Student: The target is a membrane-associated protein from Burkholderiales, possibly a single domain of it: MTAKTFKLVTIYCEAVLESRVIEVFDRLGIVGYTVTECRGRGTHGVRSGNWRMSANVRIEVMCDVDTSDRLNEALMPYDRDYGLLVVRSDVEVLN

The starting binder is a nanobody: QVQLQESGGGLVQAGGSLRLSCAASGNEDNIFLMGWYRQAPGKEREFVAAINIFGSTKYADSVKGRFTISRDNAKNTVYLQMNSLKPEDTAVYYCASSARKYWGQGTQVTVSS

Co-folded model of the target and the binder:
Amino acid sequence: MTAKTFKLVTIYCEAVLESRVIEVFDRLGIVGYTVTECRGRGTHGVRSGNWRMSANVRIEVMCDVDTSDRLNEALMPYDRDYGLLVVRSDVEVLN
Amino acid sequence: QVQLQESGGGLVQAGGSLRLSCAASGNEDNIFLMGWYRQAPGKEREFVAAINIFGSTKYADSVKGRFTISRDNAKNTVYLQMNSLKPEDTAVYYCASSARKYWGQGTQVTVSS
Repeated sequence: MTAKTFKLVTIYCEAVLESRVIEVFDRLGIVGYTVTECRGRGTHGVRSGNWRMSANVRIEVMCDVDTSDRLNEALMPYDRDYGLLVVRSDVEVLN
Repeated sequence: QVQLQESGGGLVQAGGSLRLSCAASGNEDNIFLMGWYRQAPGKEREFVAAINIFGSTKYADSVKGRFTISRDNAKNTVYLQMNSLKPEDTAVYYCASSARKYWGQGTQVTVSS
């Protein structure tokens, strides 16, 4: 079977935290990710007063399970205090 | 796990070139993300370059344009072509995989003026 199963790590956070997540990627040598602007409810902190403070992003990284564990460990200090959500799913690359 | 073995280090004059290799054996899942780091005496280990199995790459600013990372997936091997070498490139170069979870033993690169 030539199809390969990988992990997809999806990170939801306020846009102001994007640079912190990218700094973690740089420390871990993670390459290849996608950032999508988004809106959501219940998973991110929202500050009052300005449009930039309400923006959210979804950051997606395909990787192996060990990399996904390392990434989650490195992001753990942010998830409790800053409304950062990290999820992981299995994916197949079809092409 | 995965075992990583570097080769190709040595002594070279400034302006010269070297090609490092890192052969990986073991769990193929652990070779998704592979990269090179280096450590000069008295300094912290620093990122040099990384490549994933799809060919996406990242380089430290200090080596961009002079170093090229590549991989041969059939051989589970990554390469670092180092051109226009400078004395400040002198370091032990380490291969790493899975976001720095696994490390090789390192290969010395010495660039003399």

What does the site look like, numbering each chain sequentially rather than by an antibody scheme?

Tutor: Target strands supply K4, F6, M62, C63 and V93, a largely hydrophobic patch. Loops supply G29, V31, G32 and D64, and helices add D26, R27, L28, V65, D66, T67 and R70. Every structure and binding change we discuss is computed, with no measurement to confirm it. Each mutant is compared with the baseline, the best design so far.

Student: Imagine the binder differs only by L33V and S98T. How does its affinity compare?

Tutor: Predicted affinity is far lower. In CDR1, L33 lies against target G29 and I30; in CDR3, S98 hydrogen-bonds to target D64. Both replacements branch near the backbone and may crowd the interface, but the mutant has no reliable pose to check.

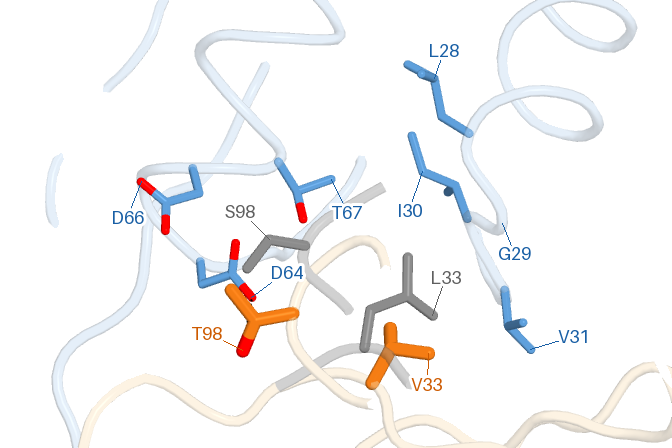
L33V and S98T near target G29, I30 and D64, with old side chains gray, new ones orange and target residues blue. Only one of the repeated predictions is pictured each time, with dashes for its possible hydrogen bonds; only those that persist from model to model count as bonds in the text.

Student: How does the mutant with D29E and Y102F fare?

Tutor: Far worse in the predictions, with no dependable placement. Binder D29 only grazes target K4 and D64, while Y102 hydrogen-bonds to target D66. Phenylalanine lacks that hydroxyl, though the longer acid at 29 could also be responsible.

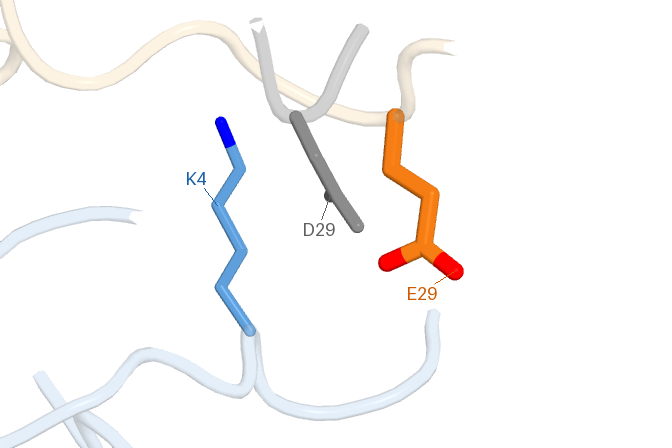
D29E beside target K4.

Student: Would S98T with A99P compromise the binder's hold?

Tutor: Yes, severely, by prediction, and the pose is uncertain. Beside S98 and its bond to target D64, A99 rests on target T67 and R70, with a backbone hydrogen bond to R70. Proline restricts the backbone and removes its NH, which could disturb this arrangement, but S98T is also suspect.

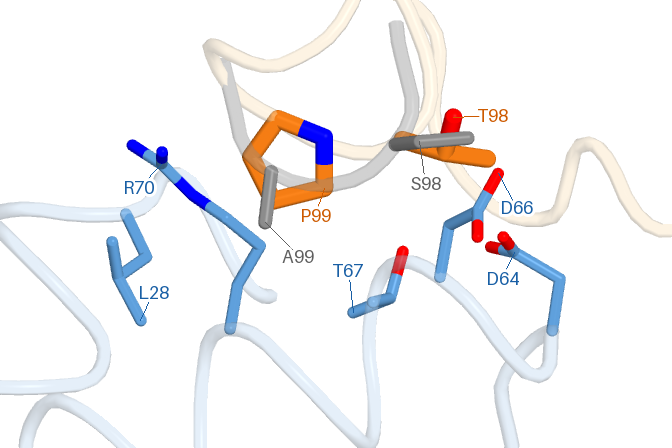
A99P and S98T, laid onto the earlier pose, near target D64, T67 and R70.

Student: What would you anticipate from F32Y, N52Y and K101N?

Tutor: A large predicted decline, without a trustworthy pose. F32 covers target F6, M62, C63 and D64, N52 in CDR2 touches target V31, and K101 forms a salt bridge with target D66. Added bulk or lost charge could be responsible.

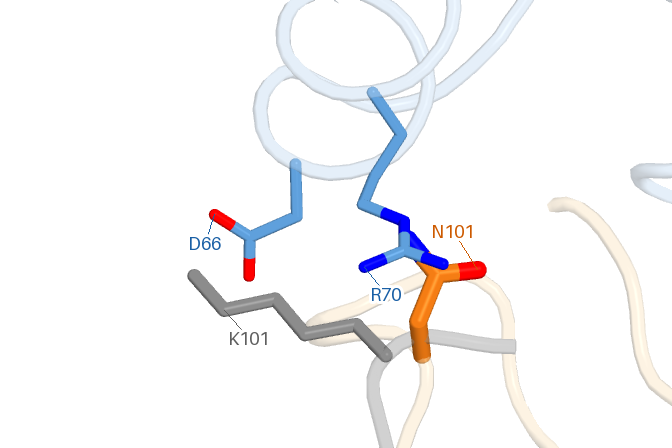
K101N, laid onto the earlier pose, near target D66 and R70.

Student: Do I53Y and S56I reduce affinity?

Tutor: No, predicted affinity increases, and this becomes the baseline. In CDR2, I53 touches target F6, whereas tyrosine also reaches K4. S56 scarcely meets target V31 and G32, whereas isoleucine settles against both. Binder A99 also gains a backbone hydrogen bond to target T67. The larger side chains probably cover more nonpolar surface, though their contributions cannot be separated.

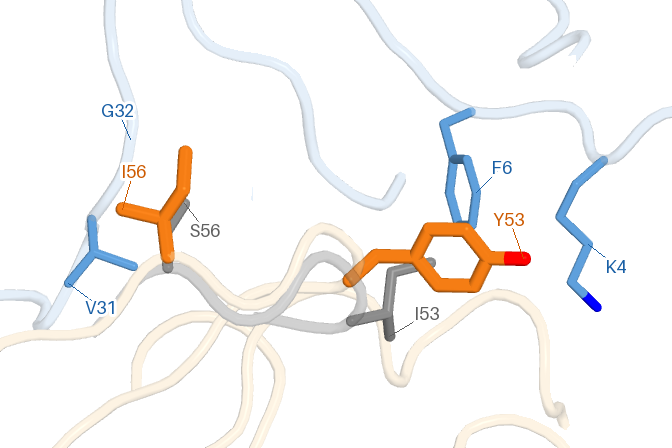
I53Y and S56I with target K4, F6, V31 and G32.

Student: After Y53V, F54I and I56A, does the binder attach better?

Tutor: No, it is predicted to attach less well. Position 53 keeps target F6 but loses K4, 54 keeps M62 but loses V93, and 56 withdraws from V31 and G32. Binder L33 also loses target G29. Smaller side chains seem to leave this surface undercovered.

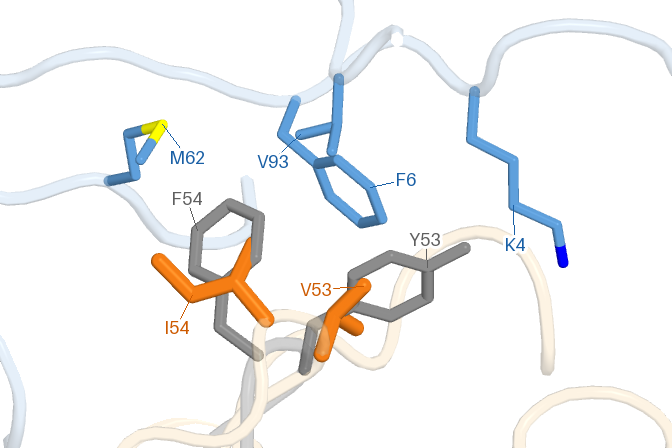
F54I and Y53V with target K4, F6, M62 and V93.

Student: Imagine L33N alone. How does affinity compare?

Tutor: Computed affinity is higher, so N33 joins the baseline. Leucine's packing on target G29 and I30 gives way to glancing contacts with those residues and V31, C63, D64 and T67. These hardly explain the gain, although an amide may suit the polar neighbors better.

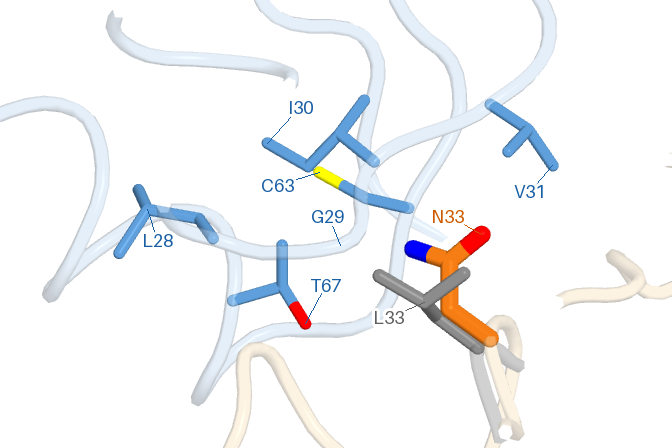
L33N among target G29, I30, V31, C63 and T67.

Student: How does the binder fare with S98N and R100Q?

Tutor: Better, by prediction, and both are kept. S98 now only brushes the target, while asparagine packs and hydrogen-bonds with D64 and D66. Q100 retains arginine's bond to the target R27 backbone but loses L28. Binder F32, N52 and Y102 lose hydrogen bonds, so the new pairing with the acids plausibly compensates, though neither substitution is isolated.

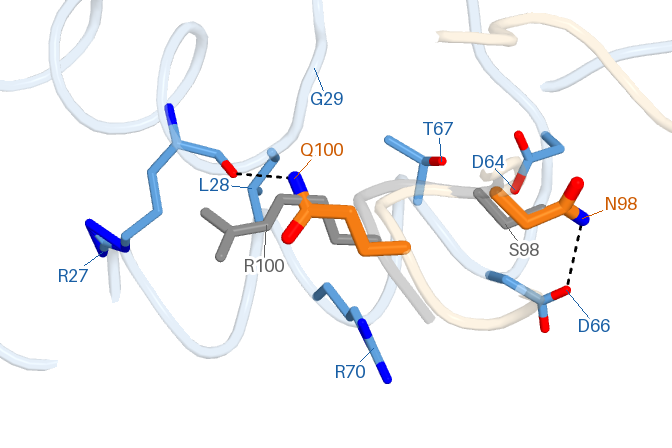
S98N and R100Q with target R27, L28, D64 and D66.

Student: Would N98Y with Q100D compromise the hold?

Tutor: Yes, a large loss is predicted, and no convincing pose emerges. Tyrosine may be too bulky for the place N98 occupies by target D64 and D66. Aspartate, unlike glutamine, has no side-chain donor to offer the target R27 backbone.

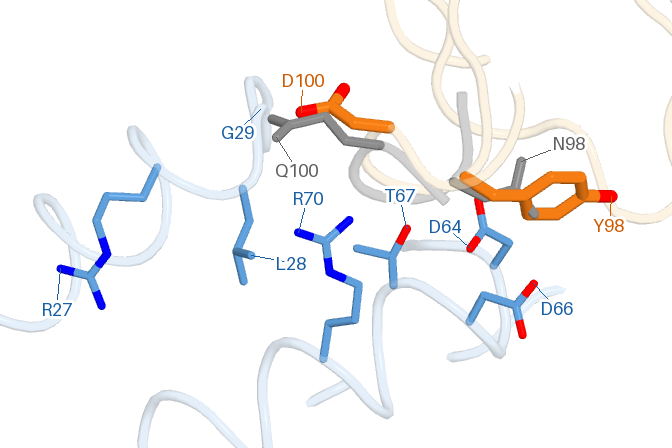
N98Y and Q100D near target R27, D64 and D66.

Student: What would you anticipate from Q100M alone?

Tutor: Essentially no predicted change, so Q100 stays. Methionine gives up the hydrogen bond to target R27, but lies against L28 and bonds through its backbone to R70. The exchange appears even, suggesting the R27 bond is replaceable.

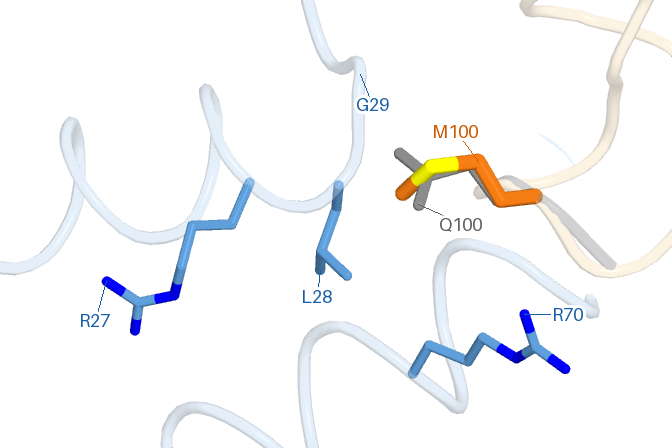
Q100M with target R27, L28 and R70.

Student: Do I31V, F32E and F54L reduce affinity?

Tutor: No, modelled affinity rises, and all three enter the baseline. Position 31 remains peripheral. E32 keeps phenylalanine's contacts with target F6, M62 and C63, adding packing and a backbone hydrogen bond at D64. L54 keeps target M62 but loses V93. Binder N30 gains a hydrogen bond to target D66, and N33 gains bonds to D64 and T67. CDR1 may be seating better, but no single substitution can take credit.

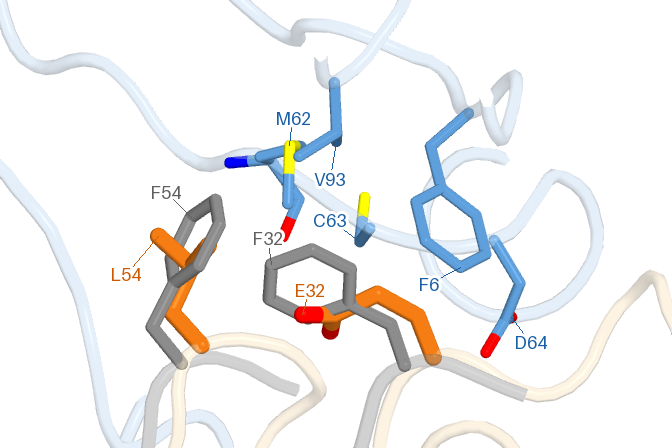
F32E and F54L with target F6, M62, C63, D64 and V93.

Student: After E32S, Y53N and I56A, does it attach better?

Tutor: No, predicted attachment weakens. S32 adds hydrogen bonds to target D64 but abandons F6 and M62. N53 keeps only F6, losing K4 and V93, and A56 keeps V31 but loses G32. Binder L54 picks up target V93, while N33 loses its D64 bond. The new contacts apparently cannot repay the lost coverage.

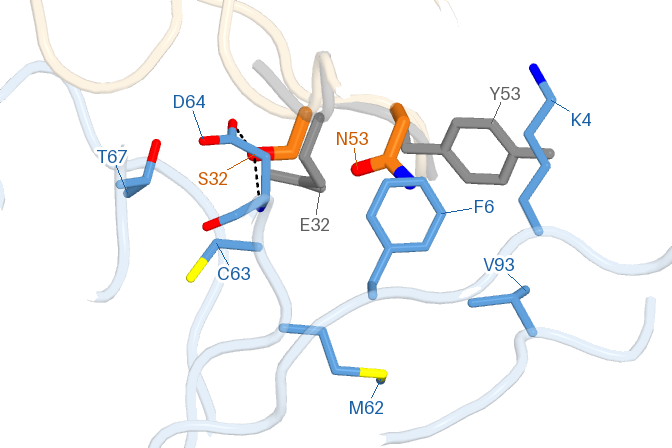
E32S and Y53N with target K4, F6, M62, D64 and V93.

Student: Imagine E32D with N52L. How does affinity compare?

Tutor: It is computed to be far lower, with no reliable pose. Aspartate is shorter than E32 and might bring its charge too close to target F6, M62 and D64. Leucine could instead fit poorly where N52 meets target V31.

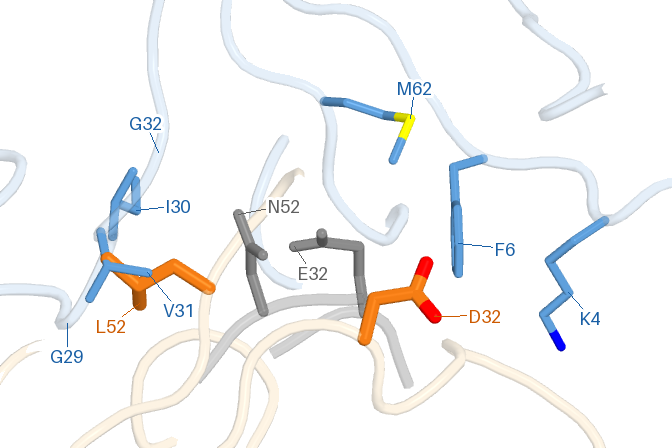
E32D and N52L, laid onto the earlier pose, near target F6, V31 and M62.

Student: How does the mutant with D29E, V31Q and N33G fare?

Tutor: Far worse by prediction, and it cannot be placed with confidence. Binder D29 has a salt bridge and backbone hydrogen bond to target K4, while binder V31 only skims F6 and D64. Glycine removes the amide through which N33 bonds to target D64 and T67, a plausible cause, though D29E has now accompanied two large declines.

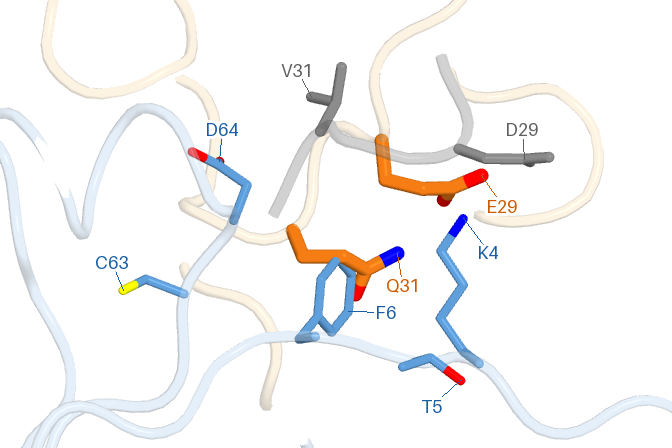
D29E and V31Q, laid onto the earlier pose, near target K4, F6 and D64.

Student: Would D29P, L54P and K101T compromise the hold?

Tutor: Unlikely; the predicted hold is about the same, and the baseline stands. P29 loses the bonds to target K4, while P54 still meets M62. T101 trades the D66 salt bridge for a hydrogen bond to target R70. Binder N30 shifts from target V65 and D66 to T5 and F6, and Y102 regains D66. These exchanges seem to balance.

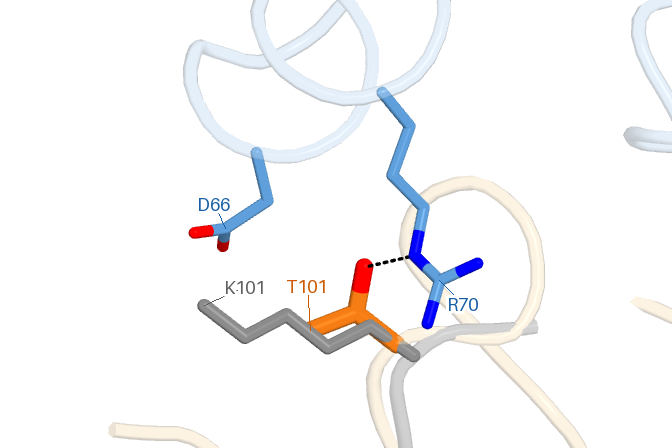
K101T with target D66 and R70.

Student: What would you anticipate from D29L and L54S?

Tutor: Little predicted change, so neither is kept. L29 retains the backbone bond to target K4 without the salt bridge, and S54 hardly reaches M62. Binder N30 again gains target T5 and F6 while losing its D66 bond. Neither the K4 salt bridge nor bulk at 54 looks essential.

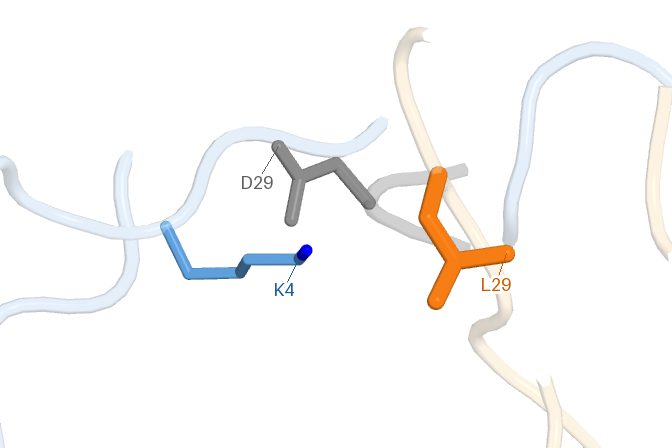
D29L beside target K4.

Student: Do E32P, I56E and K58H reduce affinity?

Tutor: Yes, predicted affinity falls sharply. P32 leaves target F6, M62 and C63 and loses the backbone bond to D64. E56 only grazes target V31 and G32, and H58 keeps V31 but loses the D26 salt bridge. Binder D29 and N30 lose polar contacts too, and A50 newly touching target G29 seems insufficient compensation.

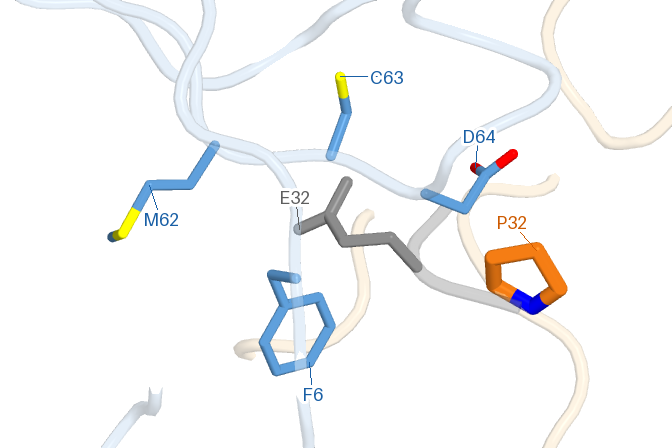
E32P with target F6, M62, C63 and D64.

Student: After E28Y, D29N and Y53R, does it attach better?

Tutor: No, it is predicted to attach far less well. Position 28 loses its faint contact with target K4, and N29 loses its bonds there. R53 keeps target F6 but loses K4 and V93, perhaps repelled by the lysine. Binder N30 and N33 also lose hydrogen bonds. Since other substitutions at 29 are tolerated, I suspect Y53R, without proof.

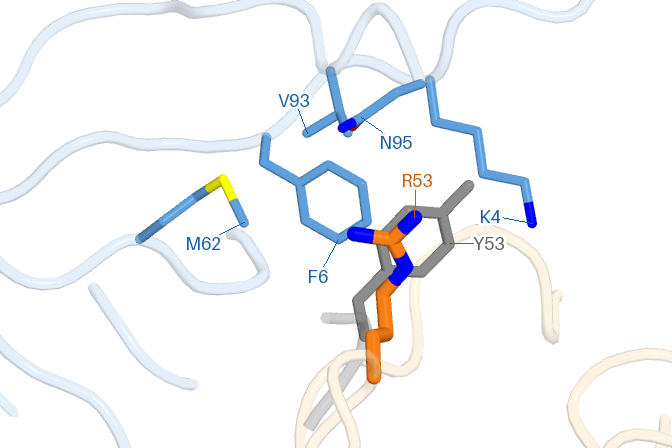
Y53R with target K4, F6, M62 and V93.

Student: Which design is best overall?

Tutor: The one carrying I31V, F32E, L33N, I53Y, F54L, S56I, S98N and R100Q. Its modelled interface is confident, and it is predicted to bind far better than the start: QVQLQESGGGLVQAGGSLRLSCAASGNEDNVENMGWYRQAPGKEREFVAAINYLGITKYADSVKGRFTISRDNAKNTVYLQMNSLKPEDTAVYYCASNAQKYWGQGTQVTVSS

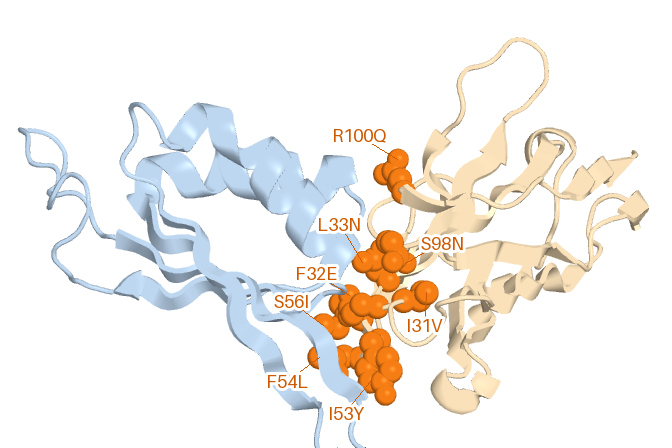
The final complex, with the target pale blue, the binder pale orange and substituted side chains as orange spheres.

Student: So what does this target want from a binder?

Tutor: The predictions favor nonpolar coverage beside a network of hydrogen bonds. Tyrosine at binder 53 spans target K4, F6 and V93, and isoleucine at 56 covers V31 and G32. Position 32 seems to need enough length to reach target F6 and M62, with a backbone able to bond to D64. Asparagines at 30, 33 and 98 serve the polar stretch from target D64 to T67. Small A99 lies against target L28 and T67, and K58 pairs with D26, though neither is tested alone. Positions 54, 100 and 101 allow some variety, as does 29.

The predictions discourage shrinking 53 and 56 together, and shortening 32. They also caution against proline at 32 or 99, glutamate at 29, valine or glycine at 33, leucine or tyrosine at 52, and threonine or tyrosine at 98. All of these come in combinations, so they are risks to avoid rather than established individual causes.